# Fitting an antibody Fv to RecX

The starting design is an antibody Fv that sits across two helical stretches of regulatory protein RecX from a Lachnospiraceae bacterium. Every structure and outcome here is computed, and none has been checked by a binding experiment.

Target sequence: MEELTRAKKRALYLLTDQDRTEKQLREKLEKTGYSGQVIEETIEYVRSFGYIDDLRYSVRYIEYYRSKKSAKRLRYDLLKKGVPADVIDSAFEEAGEWDERDQIRTLAEKKLSGKDMSDPKTYGKVANFLAGRGYRGDDIASVMREIFS

Starting design: VH: DVQLQESGPSLVKPSQTLSLTCSVTGDSILKNLLSWIRKFPGNRLEYMGYVLPSGSKEYNPSLKSRISITRDTSKNQYYLDLNSVTTEDTATYYCANNPFVYWGQGTLVTVSA VL: DIVLTQSPATLSVTPGNSVSLSCRASQSILLALHWYQQKSHESPRLLIKYSSERVSGIPSRFRGRGRGTRFRLSINSVETEDFGMYFCQQDYSLHLTFGGGTKLEIK

Predicted complex (target, then binder):
């Protein structure tokens, strides 16, 4: 079908331009106006030939952002990008565990730069900032205790 | 690991149907496409066709009138039928899986009277 | 049909030297170009996918580059195990095609 050939070429163009989730590609093809059947056939084709892969996307996203975002925030981001929850779980397993306390320390020290450590509000503001980023309270308390000691 | 193995006759007479089986073992047998590729004397490779996980198929246009690719998912087997062969169909036939990462060892098929 | 033209047909090299193999597509195929090695009496082996992504386990002396119509495979410091046939292949169209191959042989 000529429409399928055009849709496949469009999909490859979009995937060469940037890495995308399956949902993101589907939305781009829908905006172009291809029929639903053609879109689903195109997605199966590019998935089968390895041009898209939600697990690979998610592992790369986690690996790139884990120094800046909590595991909780990373999961939220991937859900918003359309990655199924079970694929996200698999991606976290593949990326492996990491210690978030180092990134908490980095963020805390940056936020504390130039602040009055004797101000009773300083601890609370930084702790609340870290909690807002999705880090665990035990980890925050551990790191902040070391910094303020 | 995924393993693929071609089986079938090594000699076929002109005008007959060439029938081959690809047997697949391993954990990823139904998640990827399966392709048939042949290598002619003189080291030329020709893609023959593929079947997607959904069962959708695409054939080389030059073979479309003579080729059939089928599968039996309960046996983890794929089949190639090439009708009305001539001596020009003499080649080593391969099956390949997971966009051509896993290949069978190949089977030489000679078409001769 | 998308025709892939490989050059040279034969490339003679002394082990330790570097080589570059060419694949030219008859139309733009973006990055949908893959490289295979085939040694005597063996099945093809995928080396490079999507123009430049080395497959896991492939030595770093193999490097691919290119986009559109012109693609190259480089082998730095050729080893004796590298001799054999090299093919490019495209899956940009529904009808997949291979190049004619380059034979890498000892000088």
């Amino acid at each position: 079908m000529e429409e399928l050939t055009r849709a496949k070429k469009r999909a490859l163009y979009l995937l060469t331009d940037q890495d995308r989730t399956e949902k993101q590609l589907r939305e781009k093809l829908e905006k172009t106006g291809y029929s639903g059947q053609v879109i689903e056939e195109t997605i199966e084709y590019v998935r089968s030939f390895g041009y898209i892969d939600d697990l690979r996307y998610s592992v790369r996203y986690i690996e790139y952002y884990r120094s800046k975002k909590s595991a909780k925030r990373l999961r939220y981001d991937l859900l918003k990008k359309g990655v199924p929850a079970d694929v996200i779980d698999s991606a976290f397993e593949e990326a492996g565990e990491w210690d978030e306390r180092d990134q908490i320390r980095t963020l805390a020290e940056k936020k504390l730069s130039g602040k009055d450590m004797s101000d009773p509000k300083t601890y609370g503001k930084v702790a609340n900032f870290l909690a807002g980023r999705g880090y665990r309270g035990d980890d925050i308390a551990s790191v902040m205790r070391e910094i303020f000691s | 690991d995924v393993q693929l193995q071609e089986s079938g006759p090594s000699l076929v007479k002109p005008s007959q149907t060439l029938s081959l089986t690809c047997s697949v073992t391993g954990d990823s047998i139904l998640k990827n496409l399966l392709s048939w590729i042949r290598k002619f004397p003189g080291n030329r490779l020709e893609y023959m066709g593929y079947v997607l996980p959904s069962g959708s198929k695409e054939y080389n246009p030059s073979l479309k009138s003579r080729i059939s690719i089928t599968r039996d998912t309960s046996k983890n087997q794929y089949y190639l039928d090439l009708n009305s062969v001539t001596t020009e169909d003499t080649a080593t036939y391969y099956c390949a899986n997971n966009p051509f990462v896993y290949w069978g060892q190949g089977t030489l098929v000679t078409v001769s009277a | 049909d998308i025709v892939l033209t490989q050059s040279p047909a034969t490339l003679s090299v002394t082990p330790g030297n570097s080589v570059s193999l060419s694949c030219r597509a008859s139309q733009s195929i973006l990055l949908a170009l893959h490289w295979y090695q085939q040694k005597s009496h063996e099945s093809p082996r995928l080396l490079i996918k999507y123009s430049s992504e080395r497959v896991s386990g492939i030595p770093s002396r193999f490097r691919g580059r290119g986009r559109g119509t012109r693609f190259r495979l480089s082998i730095n410091s050729v080893e004796t195990e590298d001799f054999g046939m090299y093919f490019c292949q495209q899956d940009y169209s529904l009808h997949l095609t291979f190049g004619g191959g380059t034979k890498l042989e000892i000088k």

Numbering runs sequentially along each chain. Binder residues carry a VH or VL label, and unlabelled residues belong to RecX.

VH Leu33, VH Tyr50, VH Pro99 and VL Leu96 gather around the ring of Phe49, while VH Ser54 hydrogen-bonds to Glu44. VL Tyr50 and VL Asp91 meet Tyr51 in the adjoining loop. The first and third VL loops cover the other helical stretch, from Lys8 to Thr16.

## Around Tyr45 and Phe49

Q: What happens with VH Y50W and VL D91S/S93L?

A: Predicted affinity decreases. VH Trp50 covers Tyr45 and Phe49 as the tyrosine did, and VL Ser91 still hydrogen-bonds to Tyr51. However, both altered VL positions lose their backbone hydrogen bonds to Lys8, and VL Leu93 also releases Tyr45 to lean on Lys9. Those polar losses may outweigh the new packing.

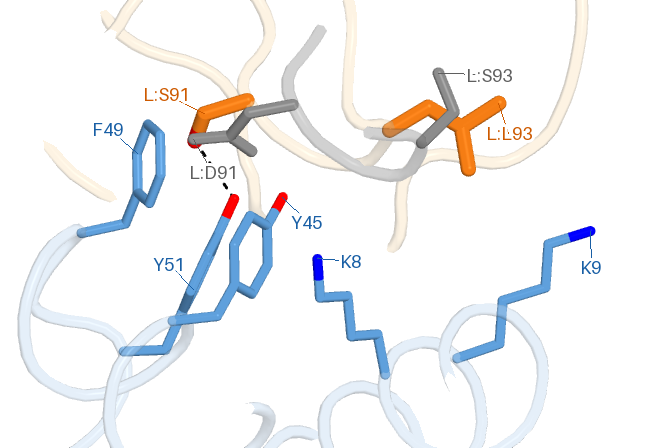
VL D91S/S93L near Lys8, Tyr45 and Tyr51, with old side chains gray, new ones orange and target residues blue. Only one of the repeated predictions is pictured each time, with dashes for its possible hydrogen bonds; a bond that most other predictions lack is treated as absent in the text.

Q: How does the starting design respond to VH Y50F/P99L with VL D91S?

A: It is predicted to bind far more weakly, and no reliable placement emerges. All three original residues touch Phe49, so disturbing its surroundings is a plausible cause. Replacing proline could also loosen the third VH loop.

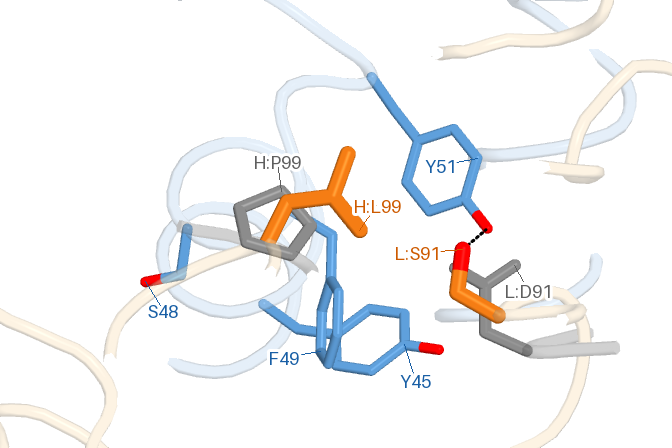
VL D91S and VH P99L beside Tyr45, Ser48, Phe49 and Tyr51.

Q: What about VH N98G with VL S93D?

A: Predicted affinity increases, and this mutant becomes the current lead. VH Asn98 has no lasting target contact, whereas glycine grazes Ser48. VL Asp93 keeps the serine's backbone hydrogen bonds to Lys8 and Tyr45. Glycine may give the loop room, and aspartate may suit the nearby target lysines, but their contributions cannot be separated.

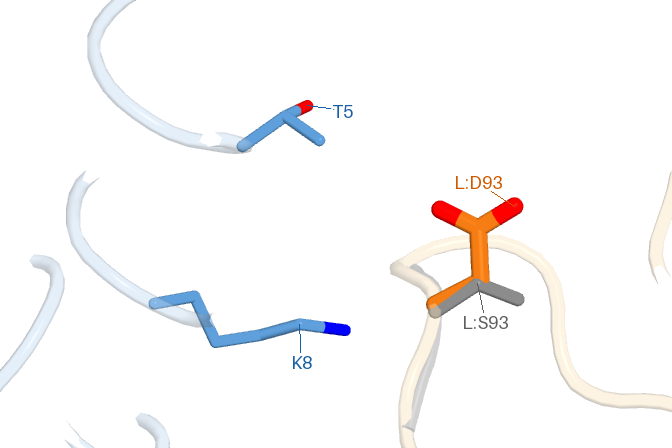
VL S93D with Thr5 and Lys8.

## The surfaces at Ser48 and Thr16

Q: What follows from adding VH N32Y/L33A and VL L31I?

A: The modelled interaction gets stronger, and all three substitutions join the current lead. VH Tyr32 rests on Ser48, where asparagine made no stable contact. VH Ala33 retains the leucine's packing partners, Ser48 and Phe49, and adds a backbone-to-backbone hydrogen bond with Ser48, perhaps because a smaller side chain allows a closer approach. The binder shifts, VH Tyr50 gains a hydrogen bond to Lys8, and VL Ile31 touches Thr16 more lightly than leucine did.

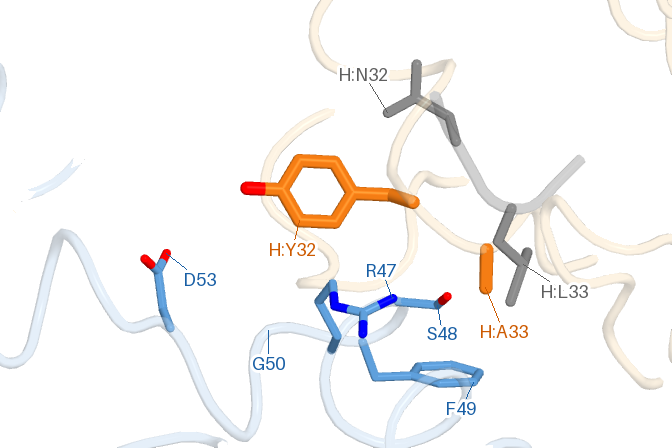
VH N32Y/L33A near Arg47, Ser48 and Phe49.

Q: What does VL A32Y/S52T do?

A: Predicted affinity is about unchanged, so the current lead stays. Where alanine only brushed Thr16, VL Tyr32 lies against Leu12 and Tyr51 and hydrogen-bonds to the Leu12 backbone. VL Arg67 gains a salt bridge to Asp17, while VL position 52 remains unengaged. The contacts do not explain why these additions bring no benefit.

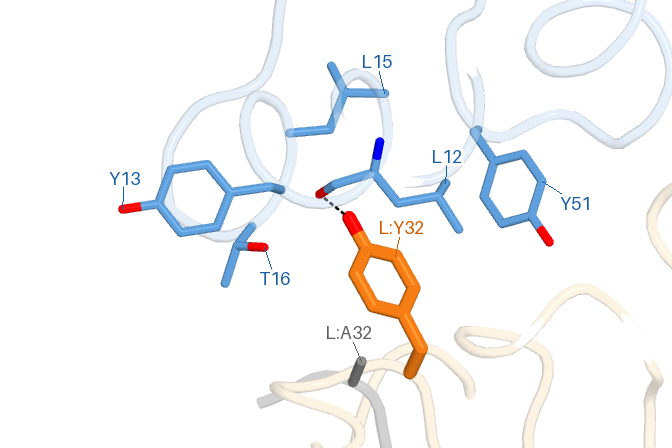
VL A32Y among Leu12, Thr16 and Tyr51.

Q: How does VH S35L/G98F with VL I31Q fare?

A: It underperforms in silico by a wide margin. VH Phe98 packs against Phe49, which glycine only skimmed, but VH Leu35 loses the serine's faint touch there, and VL Gln31 stays peripheral. The binder moves, and VH Tyr32 and VH Ala33 lose their hold on Ser48. The added bulk may push that loop away.

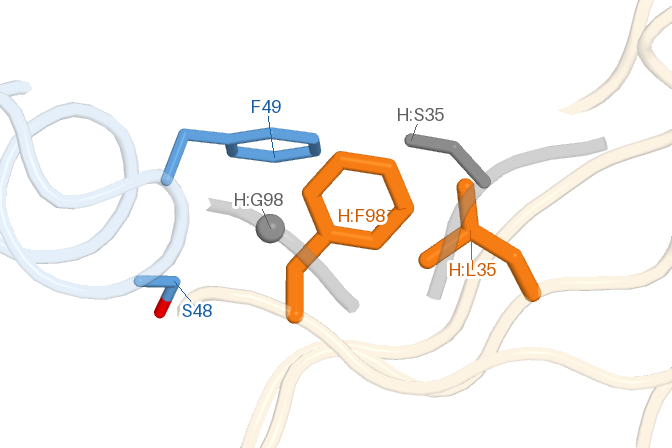
VH S35L/G98F with Ser48 and Phe49.

Q: And if VL A32Y is paired with VH L34M?

A: The modelled interaction holds roughly level, and neither substitution is kept. VL Tyr32 again reaches Leu12 and Tyr51, and the Asp17 salt bridge reappears. VH position 34 makes no persistent contact either way. Losses elsewhere, including the salt bridge from VL Asp93 to Lys9, may offset the gains.

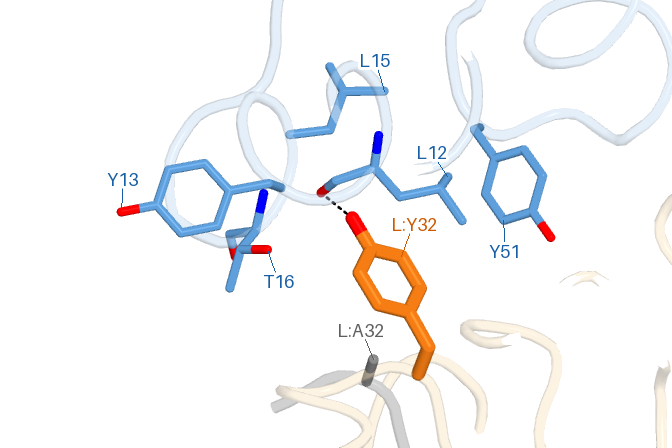
VL A32Y beside Leu12, Leu15, Thr16 and Tyr51.

## The aromatic patch from Tyr45 to Tyr51

Q: What comes of VH Y50L/P99V with VL L94D?

A: Predicted affinity decreases sharply, leaving no trustworthy pose. In the current lead, VH Tyr50 bonds to Lys8 and covers Tyr45 and Phe49, VH Pro99 meets Phe49, and VL Leu94 lies against Thr5, Lys8, Lys9 and Tyr45. Removing a ring and introducing a charge may disrupt this packing, though no single substitution can be blamed.

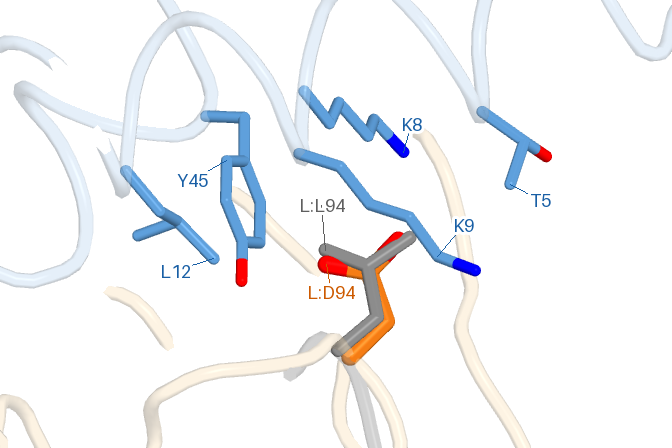
VL L94D near Thr5, Lys8 and Tyr45, with the mutant overlaid on the earlier design's pose.

Q: Where does VH A33Q/L52Q/G98M take the design?

A: The mutant is predicted to bind much more weakly and cannot be placed with confidence. Longer side chains replace VH Ala33 and VH Gly98 beside Ser48 and Phe49, and a polar amide replaces VH Leu52 against Glu44, Tyr45 and Phe49. Crowding and poorer hydrophobic cover are both possible causes.

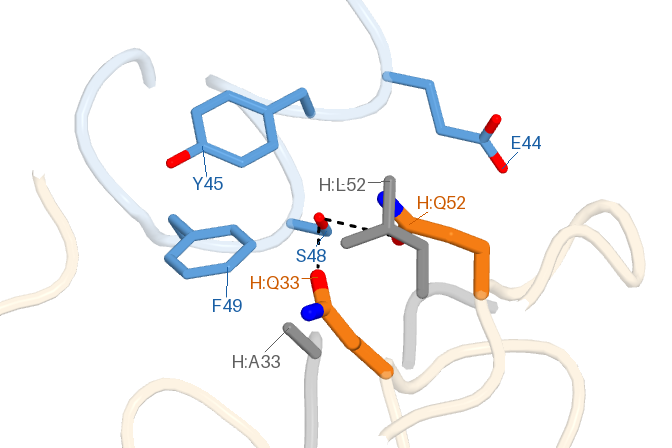
VH A33Q/L52Q with Glu44, Tyr45, Ser48 and Phe49.

Q: What is the effect of VH G98A with VL L30F/Y50F?

A: The modelled interaction gets far weaker. Locally, little looks amiss: VH Ala98 meets Phe49, VL Phe30 keeps the leucine's contacts with Tyr13 and Thr16, and VL Phe50 trades light touches for packing against Leu12 and Tyr51. Yet VH Pro99 leaves Phe49, VH Leu52 leaves Tyr45, and VH Tyr50 loses its bond to Lys8. Even a methyl group at VH position 98 may displace its neighbours, although the VL substitutions could contribute.

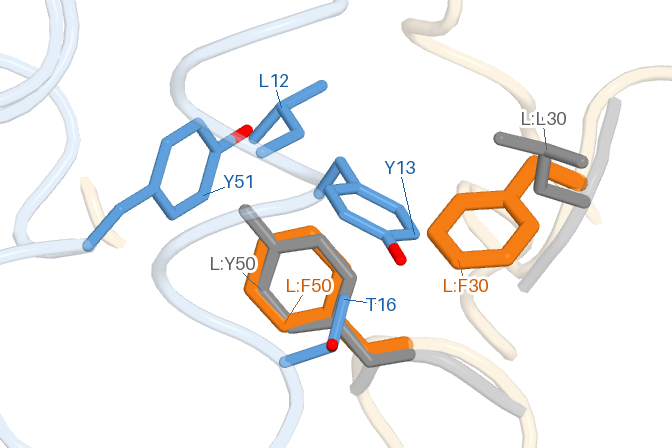
VL L30F/Y50F near Leu12, Tyr13, Thr16 and Tyr51, with the old binder overlaid on the new pose.

Q: What happens when VH I29L accompanies VL A32Y/D91I?

A: This mutant outperforms the current lead in silico and replaces it. VL Tyr32 packs against Leu12 and Tyr51, now hydrogen-bonding to the backbones of both Leu12 and Thr16, and VL Arg67 pairs with Asp17. VL Ile91 lies against Tyr51 and bonds to it through the backbone, where aspartate used its side chain. VH position 29 still has no regular contact. Since VL A32Y brought no gain in its earlier pairings, it may need a nonpolar neighbour at VL position 91, though an indirect effect of VH I29L remains possible.

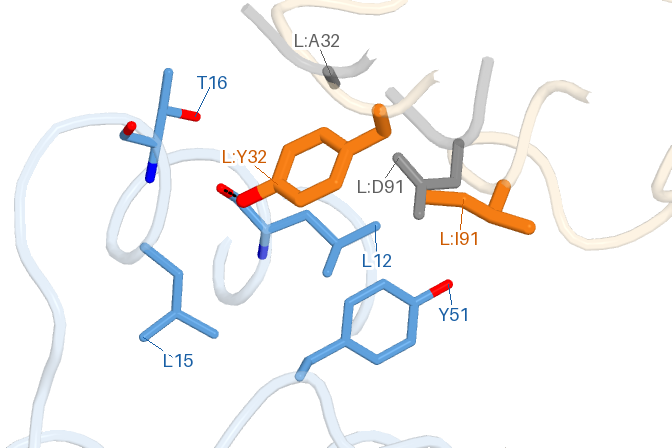
VL A32Y/D91I with Leu12, Leu15, Thr16 and Tyr51.

## The third VL loop near Lys8 and Lys9

Q: How does VL I91V/Y92E/L94H compare with the current lead?

A: It performs about equally in silico and is not adopted. VL Val91 preserves the isoleucine's contacts with Tyr51. VL Glu92 exchanges packing against Lys9 and Leu12 for a salt bridge to Lys9, while VL His94 keeps Tyr45 and swaps Lys8 for Thr5. These trades may roughly cancel.

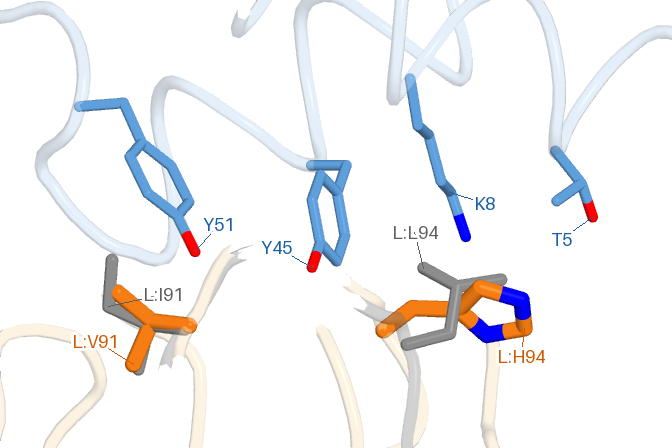
VL I91V/L94H near Thr5, Lys8, Tyr45 and Tyr51.

Q: And VL I91V/L94K?

A: Predicted affinity hardly moves, and the current lead stands. Valine again holds Tyr51, while VL Lys94 only skims Thr5, Lys8 and Tyr45. The leucine's firmer packing against the latter two therefore seems dispensable in this background.

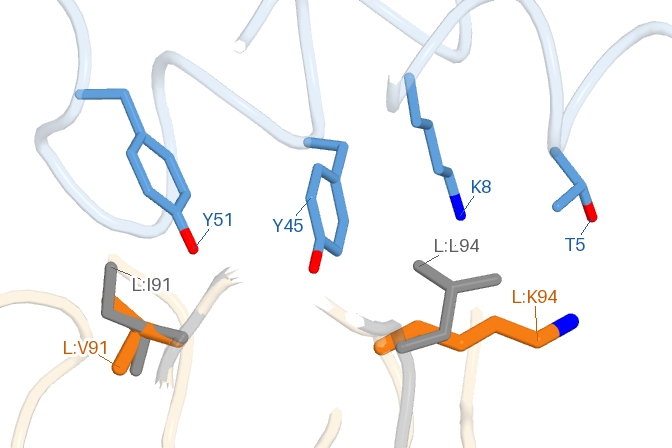
VL I91V/L94K beside Thr5, Lys8, Tyr45 and Tyr51.

## Glu44 and the loop from Gly50 to Asp53

Q: What does VH S54R with VL Y50W bring?

A: The mutant is predicted to bind about as tightly, and is not carried forward. VH Arg54 keeps the backbone bond to Glu44 but replaces the serine's side-chain bond with packing, forming no salt bridge despite the opposite charges. VL Trp50 rests on Gly50 and Arg56, giving up the tyrosine's bond to the Gly50 backbone and its contact with Tyr51. New packing may compensate for the lost hydrogen bonds.

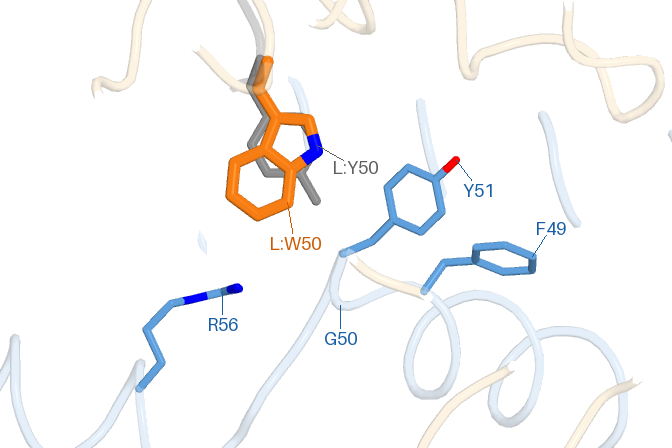
VL Y50W with Phe49, Gly50, Tyr51 and Arg56.

Q: What results from VH S35L/G98R with VL Y32L?

A: Predicted affinity decreases steeply. VH Leu35 packs against Phe49, which serine only grazed, and VH Arg98 forms a salt bridge to Asp53. However, VL Leu32 lacks the hydroxyl that bonded to the target backbone and no longer reaches Tyr51. The Asp17 salt bridge and the bond from VL Ile91 to Tyr51 also vanish. These losses, perhaps with strain from replacing glycine, appear to outweigh the gains.

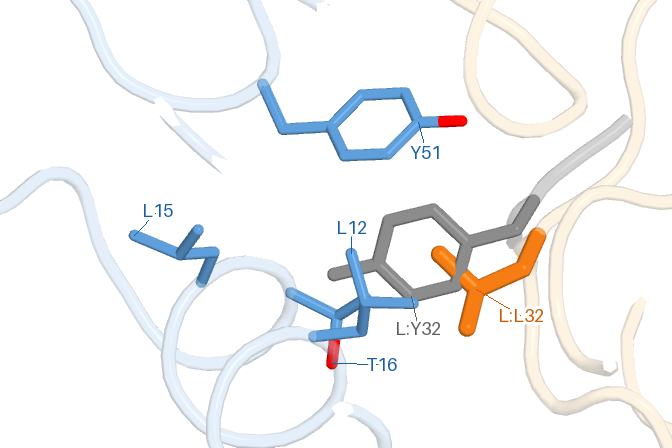
VL Y32L among Leu12, Leu15, Thr16 and Tyr51.

## The whole interface

The best design overall carries VH I29L/N32Y/L33A/N98G and VL L31I/A32Y/D91I/S93D. It is predicted to bind far more tightly than the starting design, with a confidently modelled interface.

Final design: VH: DVQLQESGPSLVKPSQTLSLTCSVTGDSLLKYALSWIRKFPGNRLEYMGYVLPSGSKEYNPSLKSRISITRDTSKNQYYLDLNSVTTEDTATYYCANGPFVYWGQGTLVTVSA VL: DIVLTQSPATLSVTPGNSVSLSCRASQSILIYLHWYQQKSHESPRLLIKYSSERVSGIPSRFRGRGRGTRFRLSINSVETEDFGMYFCQQIYDLHLTFGGGTKLEIK

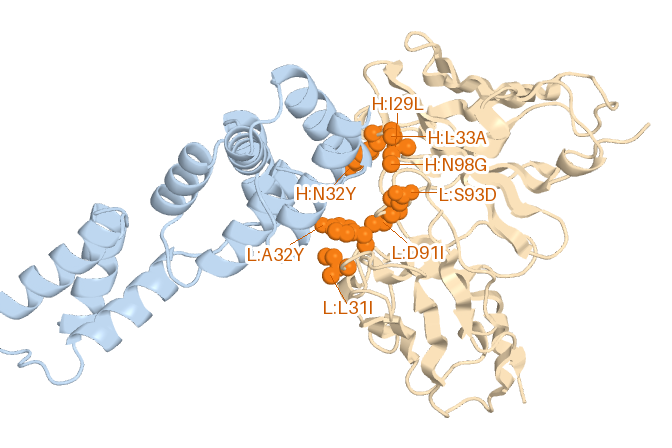
The final complex, with RecX pale blue, the binder pale orange and side chains that differ from the start as orange spheres.

The predictions favor a hydrophobic enclosure for Phe49, built from VH Tyr50, VH Leu52, VH Pro99 and VH Phe100, with small residues beside it: VH Gly98, and VH Ala33 bonded to the Ser48 backbone. At Tyr51 they favor isoleucine or valine at VL position 91 together with VL Tyr32, whose hydroxyl reaches the backbone of Leu12 and Thr16. Complementary charges accompany this core, with VL Asp93 at Lys9, VL Arg67 at Asp17 and VL Glu53 at Arg60.

VH position 54 and VL positions 50, 92 and 94 tolerate some variation. The predictions argue against enlarging VH Gly98 or VH Ser35, or replacing VH Tyr50 or VH Pro99, though each of these warnings rests on mutants with several substitutions.